The starting design is an antibody Fv, made of VH and VL domains, modelled against an acyl carrier protein from Pseudomonas.

Target: MEQNIESRVKKLIAENLYIKDEEGNQVEVEVRNESSFVDDLGADSLQTSLMLMALEEEFELKISDEEAEKFTTVQKVIDYLVIVDELRYADE

Starting design: VH: EVQLQQSGTVLARPGASVKMSCEASGYDVPLQRIHWVKQRPGQGLEWIGAISQDTDFTSYIQKFKGKAKLTAVTSTTSVYMELSSLTNEDSAVYYCTLRSKKDPSRYWGQGTLVTVSA VL: EIVLTQSPVTLSVTPGDSVSLSCRASRDVNTYLHWFQQTSHESPRLLIKYASTRVSGIPSRFSGSGSGTDFTLSINSVETEDFGMYFCQQAFVLPVTFGGGTKLEIK

Here is the predicted structure of the unmutated complex.
Amino acid sequence: MEQNIESRVKKLIAENLYIKDEEGNQVEVEVRNESSFVDDLGADSLQTSLMLMALEEEFELKISDEEAEKFTTVQKVIDYLVIVDELRYADE
Amino acid sequence: EVQLQQSGTVLARPGASVKMSCEASGYDVPLQRIHWVKQRPGQGLEWIGAISQDTDFTSYIQKFKGKAKLTAVTSTTSVYMELSSLTNEDSAVYYCTLRSKKDPSRYWGQGTLVTVSA
Amino acid sequence: EIVLTQSPVTLSVTPGDSVSLSCRASRDVNTYLHWFQQTSHESPRLLIKYASTRVSGIPSRFSGSGSGTDFTLSINSVETEDFGMYFCQQAFVLPVTFGGGTKLEIK
Repeated sequence: MEQNIESRVKKLIAENLYIKDEEGNQVEVEVRNESSFVDDLGADSLQTSLMLMALEEEFELKISDEEAEKFTTVQKVIDYLVIVDELRYADE
Repeated sequence: EVQLQQSGTVLARPGASVKMSCEASGYDVPLQRIHWVKQRPGQGLEWIGAISQDTDFTSYIQKFKGKAKLTAVTSTTSVYMELSSLTNEDSAVYYCTLRSKKDPSRYWGQGTLVTVSA
Repeated sequence: EIVLTQSPVTLSVTPGDSVSLSCRASRDVNTYLHWFQQTSHESPRLLIKYASTRVSGIPSRFSGSGSGTDFTLSINSVETEDFGMYFCQQAFVLPVTFGGGTKLEIK
């Protein structure tokens, strides 16, 4: 369950984040738990918003603007989604 | 069957720190998370954070970053929460809780009462 | 964050009465709303998940309804072991939050 969430998050980030190099070529970026969306993955505010919307759709939740500001790394997103999943009691 | 045993009542002074424990038994250790919840009378419940017993992985809600610290000893079934710089707003019952992968039921400890008074 | 407002704050009843407890969310939480019971000095236990799904082992006198912002926990024919606190919790909008509770007490 926990690993499933981590894999789903990383897959969504990779699918929704296409970074271009200085020449304009599309570059695939390794998504690591400690990756910063801005500093390591090169996401701008629009790409960050689109990734958050994809996460909201995948996990059927809404992330407040206040909480979204706190999701600066991949790990922070994973942390909250694992907690939400455990508090949803989905498999009972 | 999963059981969570928490440490006893704590009386503390403002500005102090306290460390409380939660010992889990009867569950599968790998991939288990121990969650911590605060309950003040009339305030409902507040989720604090979680720790994986096997990896020392921690997660906190922003409100409790710097206030609460979760630790575990890798070879044991015990986790700990330390609360620092105590104020009267930290007076509450603190629960540890988990959901076993073998049993979909969620289990709660009996709670640790922390009272902060001058 | 989502505020969950529970009403009434206190509900005084006689065993055998049927009651309804309200939980109102400040924004849409879909059906991701759970109900917990906390009786005298015990830890909370989950009664109802996803607004209306009774957890295994919970007596049928407990039922839940609602979606979106307005949710109700109903107890048909309150029994003496039912007195205590009832909390709602939402897990749709981060951060996950709880209501302030309704105290069900004997009249």

Numbering runs sequentially along each chain, with no antibody scheme. Binder residues are labelled VH or VL, and unlabelled numbered residues belong to the target. All structures and changes in binding here are computational predictions, and none has been confirmed by measurement.

The Fv sits over the target helix running from Gln75 to Arg88. VH Phe57 lies against Gln75 and Asp79, while VH Arg33 forms salt bridges with Glu2 and Glu86. Just past the helix, Tyr89 is surrounded by residues from both domains. The third VL loop reaches the target loop from Glu60 to Lys62, and VL Leu94 touches both that region and the helix.

Each mutant is compared with the parent, meaning the best design up to that point. Its swaps carry forward only if it improves on the parent.

## Mutant 1

VL takes tryptophan in place of Tyr50, proline in place of Ala91, leucine in place of Phe92 and threonine in place of Leu94. The mutant is a far poorer predicted binder, with no reliable pose. All these positions hydrogen-bond to the target in the parent, and VL Leu94 also packs against Leu61, Tyr80 and Val84. Proline restricts the backbone and threonine offers less nonpolar surface, but neither can be singled out.

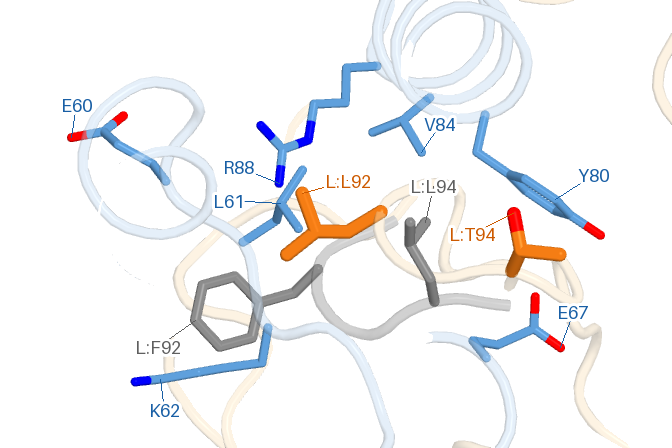
VL Leu94 to threonine and VL Phe92 to leucine, laid onto the parent's pose near Leu61, Lys62 and Tyr80, with old side chains gray, new ones orange and target residues blue. In every panel, a dashed line is a polar contact in that particular model; the description keeps to bonds found in a majority of the models.

## Mutant 2

With proline in place of VH Arg33 and glutamate in place of VH Lys101, the design scores above the parent, and both swaps carry forward. The arginine's salt bridges disappear, the proline rests against Ile83 and Glu86, and the glutamate only grazes Tyr89. The pose shifts, letting VH Arg99 hydrogen-bond to the Glu86 backbone. A compact side chain may let the helix settle better, outweighing the lost charge pairs.

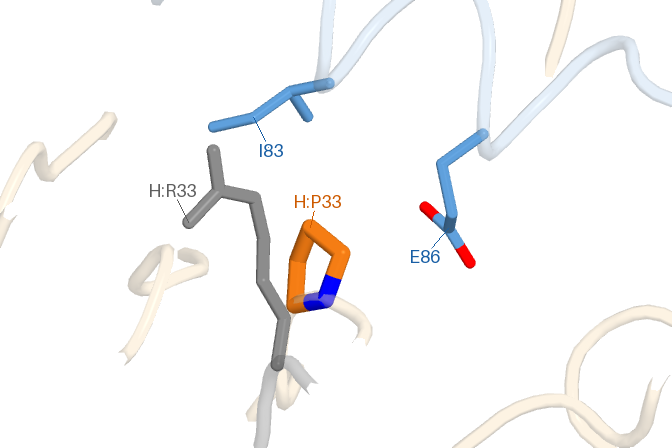
VH Arg33 to proline beside Ile83 and Glu86, with the old binder laid onto the new pose.

## Mutant 3

This mutant has arginine in place of VH His35, arginine in place of VL Ala91, glutamine in place of VL Phe92 and tyrosine in place of VL Leu94. The set is predicted to be severely damaging, and no dependable pose emerges. In the parent, VH His35, VL Ala91 and VL Leu94 all touch Leu87. Larger, more polar side chains plausibly crowd that leucine.

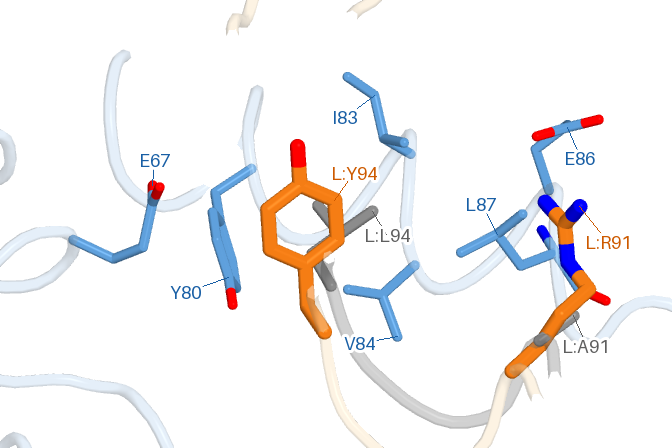
VL Leu94 to tyrosine and VL Ala91 to arginine, laid onto the parent's pose near Tyr80, Val84 and Leu87.

## Mutant 4

Lysine in place of VH Ser52, together with leucine in place of VH Phe57, is expected to hurt. The lysine gains a salt bridge to Glu2 and touches Val82. The leucine keeps Asp79 and Ile83 and adds Val82, but loses Tyr80. The aromatic ring may be worth more than the new charge pair.

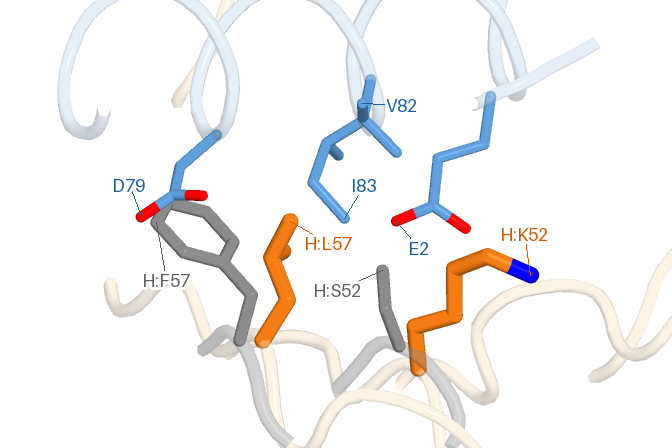
VH Phe57 to leucine and VH Ser52 to lysine near Glu2, Asp79 and Ile83, with the old binder laid onto the new pose.

## Mutant 5

VH receives histidine in place of Gln32 and asparagine in place of His35; VL receives glutamate in place of Tyr32 and phenylalanine in place of Ala91. The result scores far below the parent, and its placement is uncertain. The swaps remove the histidine that hydrogen-bonds to Glu86 and the tyrosine lying against Arg88. They also put bulk beside Leu87. Any of these could contribute.

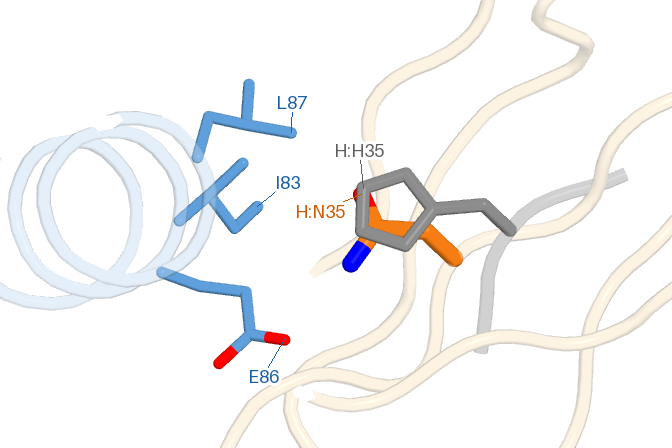
VH His35 to asparagine, with Ile83, Glu86 and Leu87.

## Mutant 6

Arginine in place of VH Lys102 and isoleucine in place of VL Tyr50 give a poorer predicted binder. The lysine's contact with Asp91 gives way to a faint brush with Tyr89 and Ala90. The isoleucine touches Arg88 but loses the tyrosine's packing on Ala90 and its hydrogen bond to the Tyr89 backbone. The hold on the target's tail probably loosens.

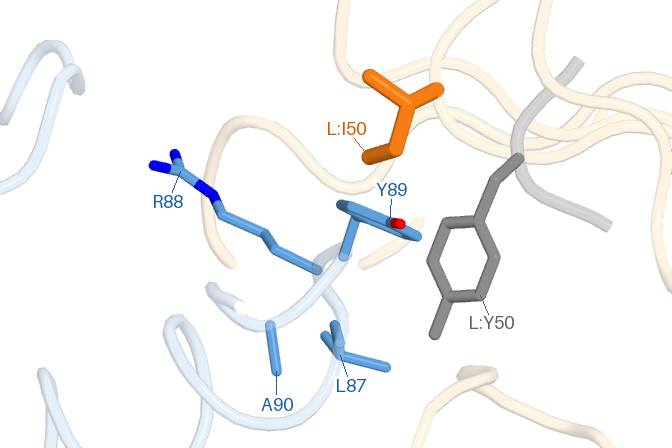
VL Tyr50 to isoleucine, with the target from Leu87 to Ala90.

## Mutant 7

Tyrosine in place of VH Phe57, with glycine in place of VH Pro104, is computed to be favorable, making this the new parent. The tyrosine preserves the ring's packing on Asp79, Tyr80 and Ile83, adds Lys76, and hydrogen-bonds to Glu67. Nearby, VH Ser59 also bonds to Glu67, and the VH Thr58 backbone to Lys70. The added hydroxyl is a likely explanation, though the glycine, which scarcely meets Tyr89, could help through loop flexibility.

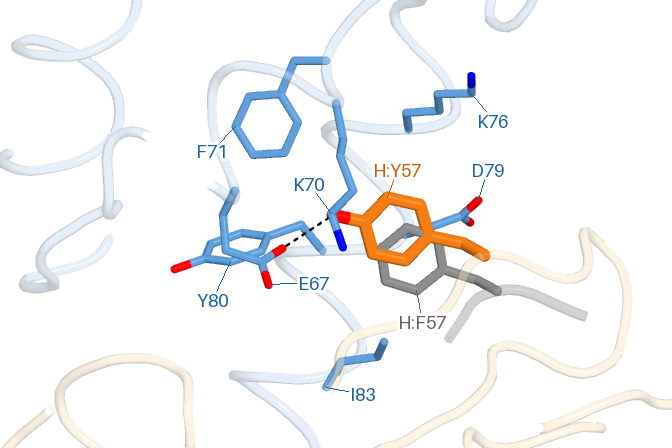
VH Phe57 to tyrosine, with Glu67, Lys76, Asp79, Tyr80 and Ile83.

## Mutant 8

Isoleucine in place of VH Ser52 and glycine in place of VL Ala91 are predicted to be tolerated, with no clear gain, so the parent stays. The isoleucine extends the serine's Asp79 contact to Val82 and Ile83. The glycine gives up firm contact with Leu87 and a backbone hydrogen bond to Arg88, and VH bonds to the helix backbone also go. Gains and losses may cancel.

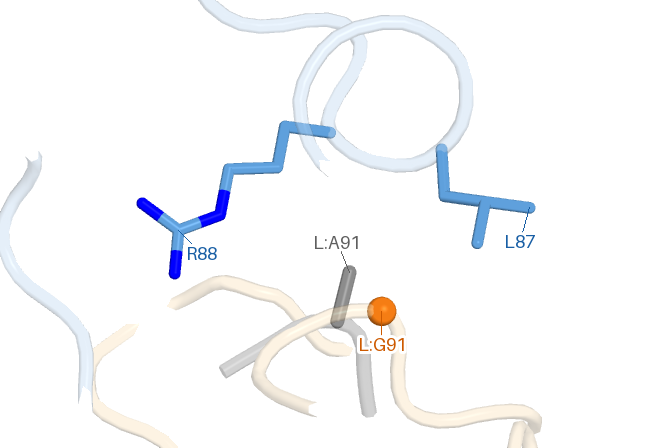
VL Ala91 to glycine, beside Leu87 and Arg88.

## Mutant 9

Here we have lysine in place of VH Leu31 and, in VL, lysine in place of Phe92, glutamate in place of Val93 and alanine in place of Val96. The combination is predicted to be advantageous and becomes the parent. VL Lys92 retains contact with Glu60 and Leu61 and the backbone bond to Arg88. VL Glu93 adds a hydrogen bond to the Lys62 backbone. These charges may suit a loop bearing Glu60 and Lys62, although no salt bridge appears there. VL Ala96 draws back from Leu87, and VH Lys31 makes no lasting contact.

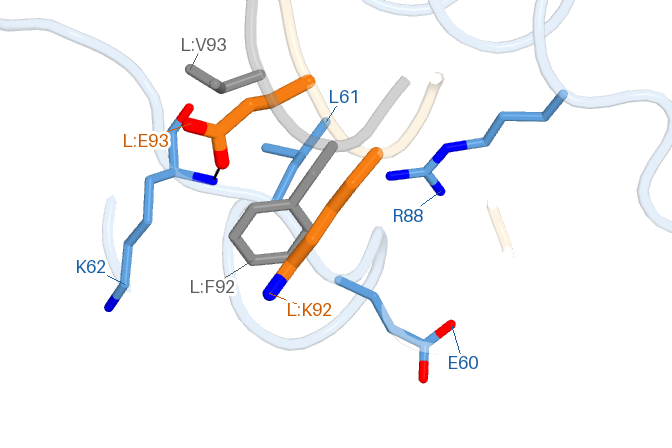
VL Phe92 to lysine and VL Val93 to glutamate, with Glu60, Leu61, Lys62 and Arg88.

## Mutant 10

Arginine in place of VH Tyr57 and phenylalanine in place of VH Glu101 are expected to hurt badly. The arginine forms a salt bridge with Glu67, but approaches the like-charged Lys70 and loses Lys76 and Ile83. Neighboring VH contacts with Gln75, Asp79 and Lys70 vanish. The phenylalanine touches Met1 and removes the glutamate's like-charge approach to Glu2, apparently too little to compensate.

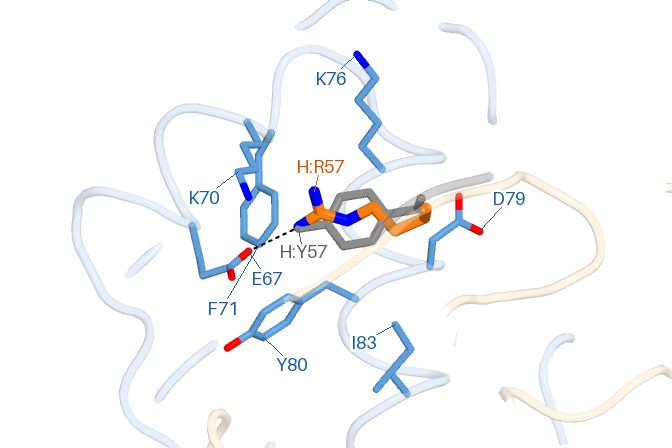
VH Tyr57 to arginine, with Glu67, Lys70, Tyr80 and Ile83.

## Mutant 11

VH takes tyrosine in place of Pro33, histidine in place of Tyr57 and methionine in place of Arg106, while VL takes serine in place of Arg27. This is computed to be strongly unfavorable. The new tyrosine keeps the proline's contacts and adds a backbone bond to Glu86, but the histidine reaches only Asp79. The methionine loses the arginine's salt bridge to Glu86 and hydrogen bond to Tyr89. These losses probably matter more than the serine's, which is only a faint contact with Lys62.

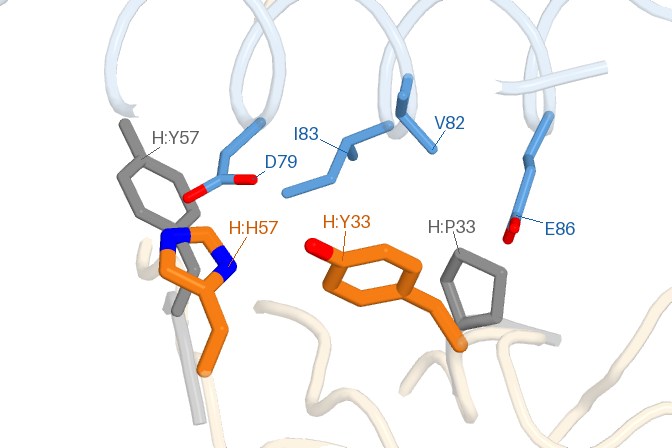
VH Tyr57 to histidine and VH Pro33 to tyrosine near Asp79, Ile83 and Glu86, with the old binder laid onto the new pose.

## Mutant 12

With isoleucine in place of VH Ser52 and leucine in place of VH Arg99, the design scores level with the parent and is not adopted. The isoleucine again adds Val82 and Ile83. The leucine drops the arginine's hydrogen bond to the Asp85 backbone, yet still packs on Glu86 and Tyr89 and bonds to Glu86 through its own backbone. A positive charge seems dispensable here, at least alongside the isoleucine.

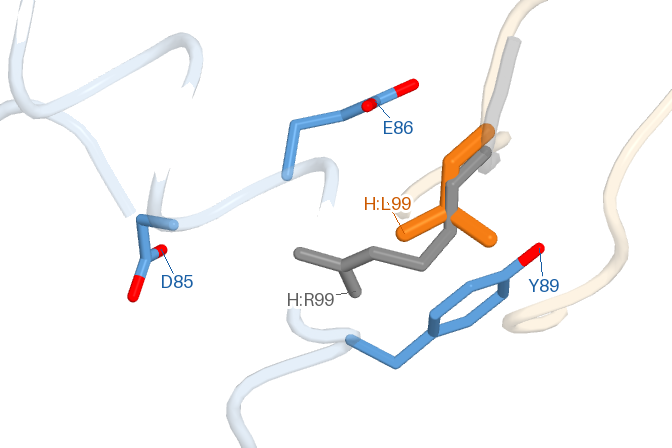
VH Arg99 to leucine, with Asp85, Glu86 and Tyr89.

## Mutant 13

Now isoleucine in place of VH Ser52 is paired with phenylalanine in place of VH Arg99. Predicted binding is essentially unchanged, and the parent stands. The ring makes the same contacts as the preceding leucine and also reaches Ala90. Since only this position separates the two mutants, the extra aromatic surface appears to buy little.

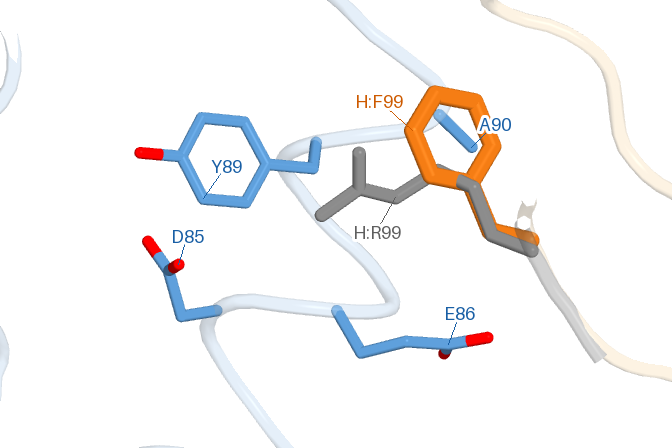
VH Arg99 to phenylalanine, with Asp85, Glu86, Tyr89 and Ala90.

## Mutant 14

The swaps are threonine in place of VH Gly104, tyrosine in place of VH Arg106, tryptophan in place of VL Tyr50 and lysine in place of VL Leu94. The mutant is a much poorer predicted binder and cannot be placed reliably. VL Leu94 normally meets Tyr80, Ile83 and Val84, a nonpolar patch where a charge would be costly to bury. Removing the VH Arg106 salt bridge may compound the damage.

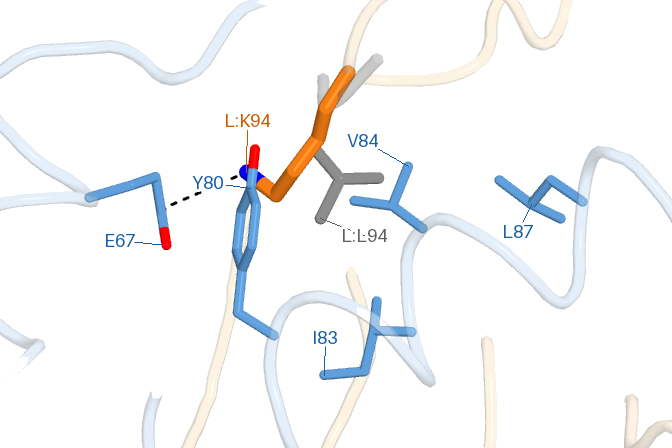
VL Leu94 to lysine, with Tyr80, Ile83, Val84 and Leu87.

## Mutant 15

Alanine in place of VH Thr58 and glycine in place of VL Ala91 are computed to be roughly neutral, and neither is kept. The new alanine preserves the bond to Lys70, which comes from the binder's backbone. The glycine again loosens contact with Leu87 and Arg88, and some hydrogen bonds elsewhere lapse. The contacts do not explain why this costs so little.

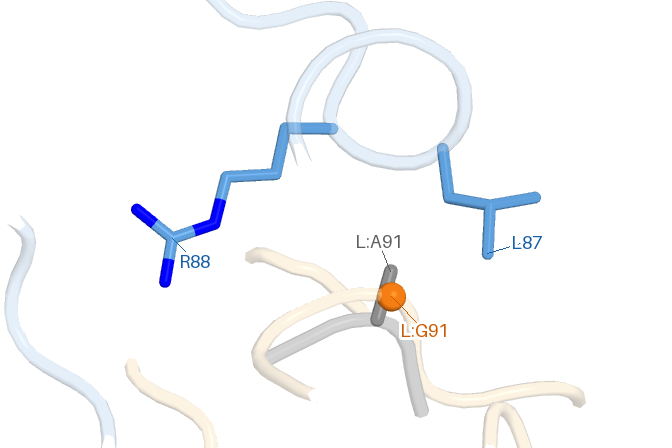
VL Ala91 to glycine, next to Leu87 and Arg88.

## Mutant 16

Glutamine in place of VL Ala91, with tryptophan in place of VL Glu93, scores far below the parent and yields no trustworthy pose. The alanine sits against Leu87 and Arg88, and the glutamate bonds to the Lys62 backbone. Every enlargement of VL Ala91 has accompanied an uncertain pose, whereas glycine is tolerated. This suggests a tight space, though other swaps are always present.

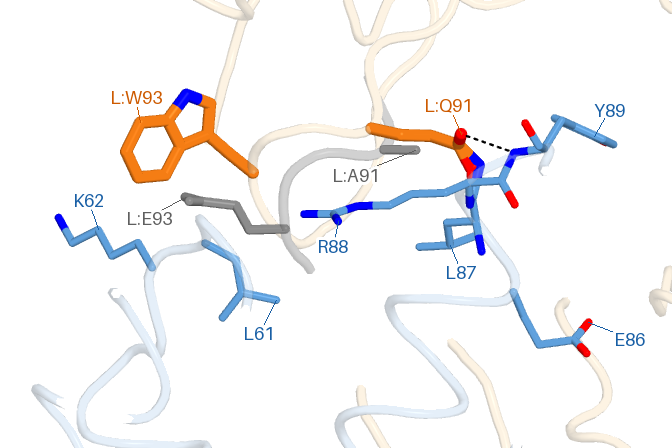
VL Ala91 to glutamine and VL Glu93 to tryptophan, with Lys62, Leu87 and Arg88.

## Mutant 17

VH takes leucine in place of Tyr57, leucine in place of Thr58 and glutamate in place of Arg99; VL takes tryptophan in place of Tyr50. Together they are predicted to be highly damaging. VH Leu57 retains only Asp79, and VH Leu58 loses the backbone bond to Lys70. The glutamate brings negative charge close to Glu86, a probable repulsion that uncharged leucine and phenylalanine avoid. The tryptophan trades Ala90 for packing and a hydrogen bond at Arg88.

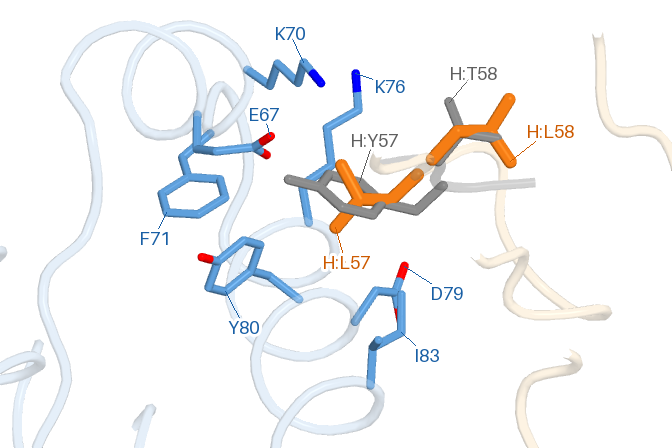
VH Tyr57 and VH Thr58 to leucine, with Glu67, Lys70, Asp79 and Tyr80.

## What the target asks of a binder

The best design is mutant 9, which includes the swaps of mutants 2 and 7. It scores far above the starting design, and its interface is predicted with confidence.

Final design: VH: EVQLQQSGTVLARPGASVKMSCEASGYDVPKQPIHWVKQRPGQGLEWIGAISQDTDYTSYIQKFKGKAKLTAVTSTTSVYMELSSLTNEDSAVYYCTLRSEKDGSRYWGQGTLVTVSA VL: EIVLTQSPVTLSVTPGDSVSLSCRASRDVNTYLHWFQQTSHESPRLLIKYASTRVSGIPSRFSGSGSGTDFTLSINSVETEDFGMYFCQQAKELPATFGGGTKLEIK

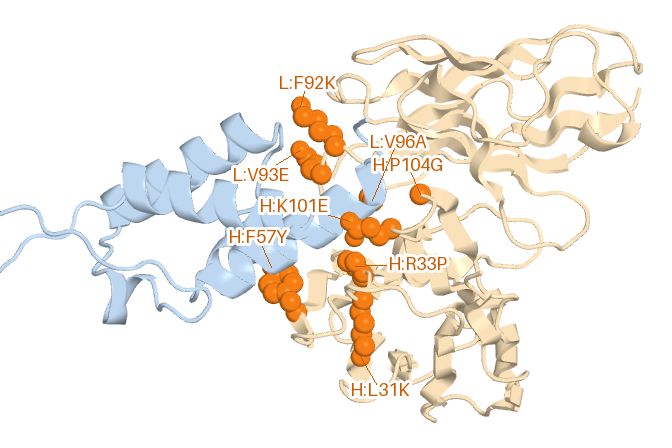
The final complex, with the target pale blue, the binder pale orange and side chains that differ from the start as orange spheres.

The predictions favor close packing along the target helix, with hydrogen bonds around it. Because swaps come in groups, each preference is an inference. VH position 57 suits tyrosine, which covers Tyr80 and Ile83 while bonding to Glu67. VL position 94 suits leucine against Tyr80, Ile83 and Val84. Proline fits at VH position 33, and VL position 91 appears to need a very small residue beside Leu87.

Around the end of the helix, the models favor keeping VH His35 and VH Arg106 to engage Glu86, and VL Tyr50 against Ala90. VL Lys92 and VL Glu93 suit the charged loop from Glu60 to Lys62. There is more freedom at VH position 99, which accepts leucine or phenylalanine alongside isoleucine at VH position 52.

The predictions argue against bulk at VL position 91, polar replacements for VL Leu94, negative charge at VH position 99, and giving up the six-membered ring at VH position 57. An added salt bridge is not enough to expect better binding when packing is lost with it.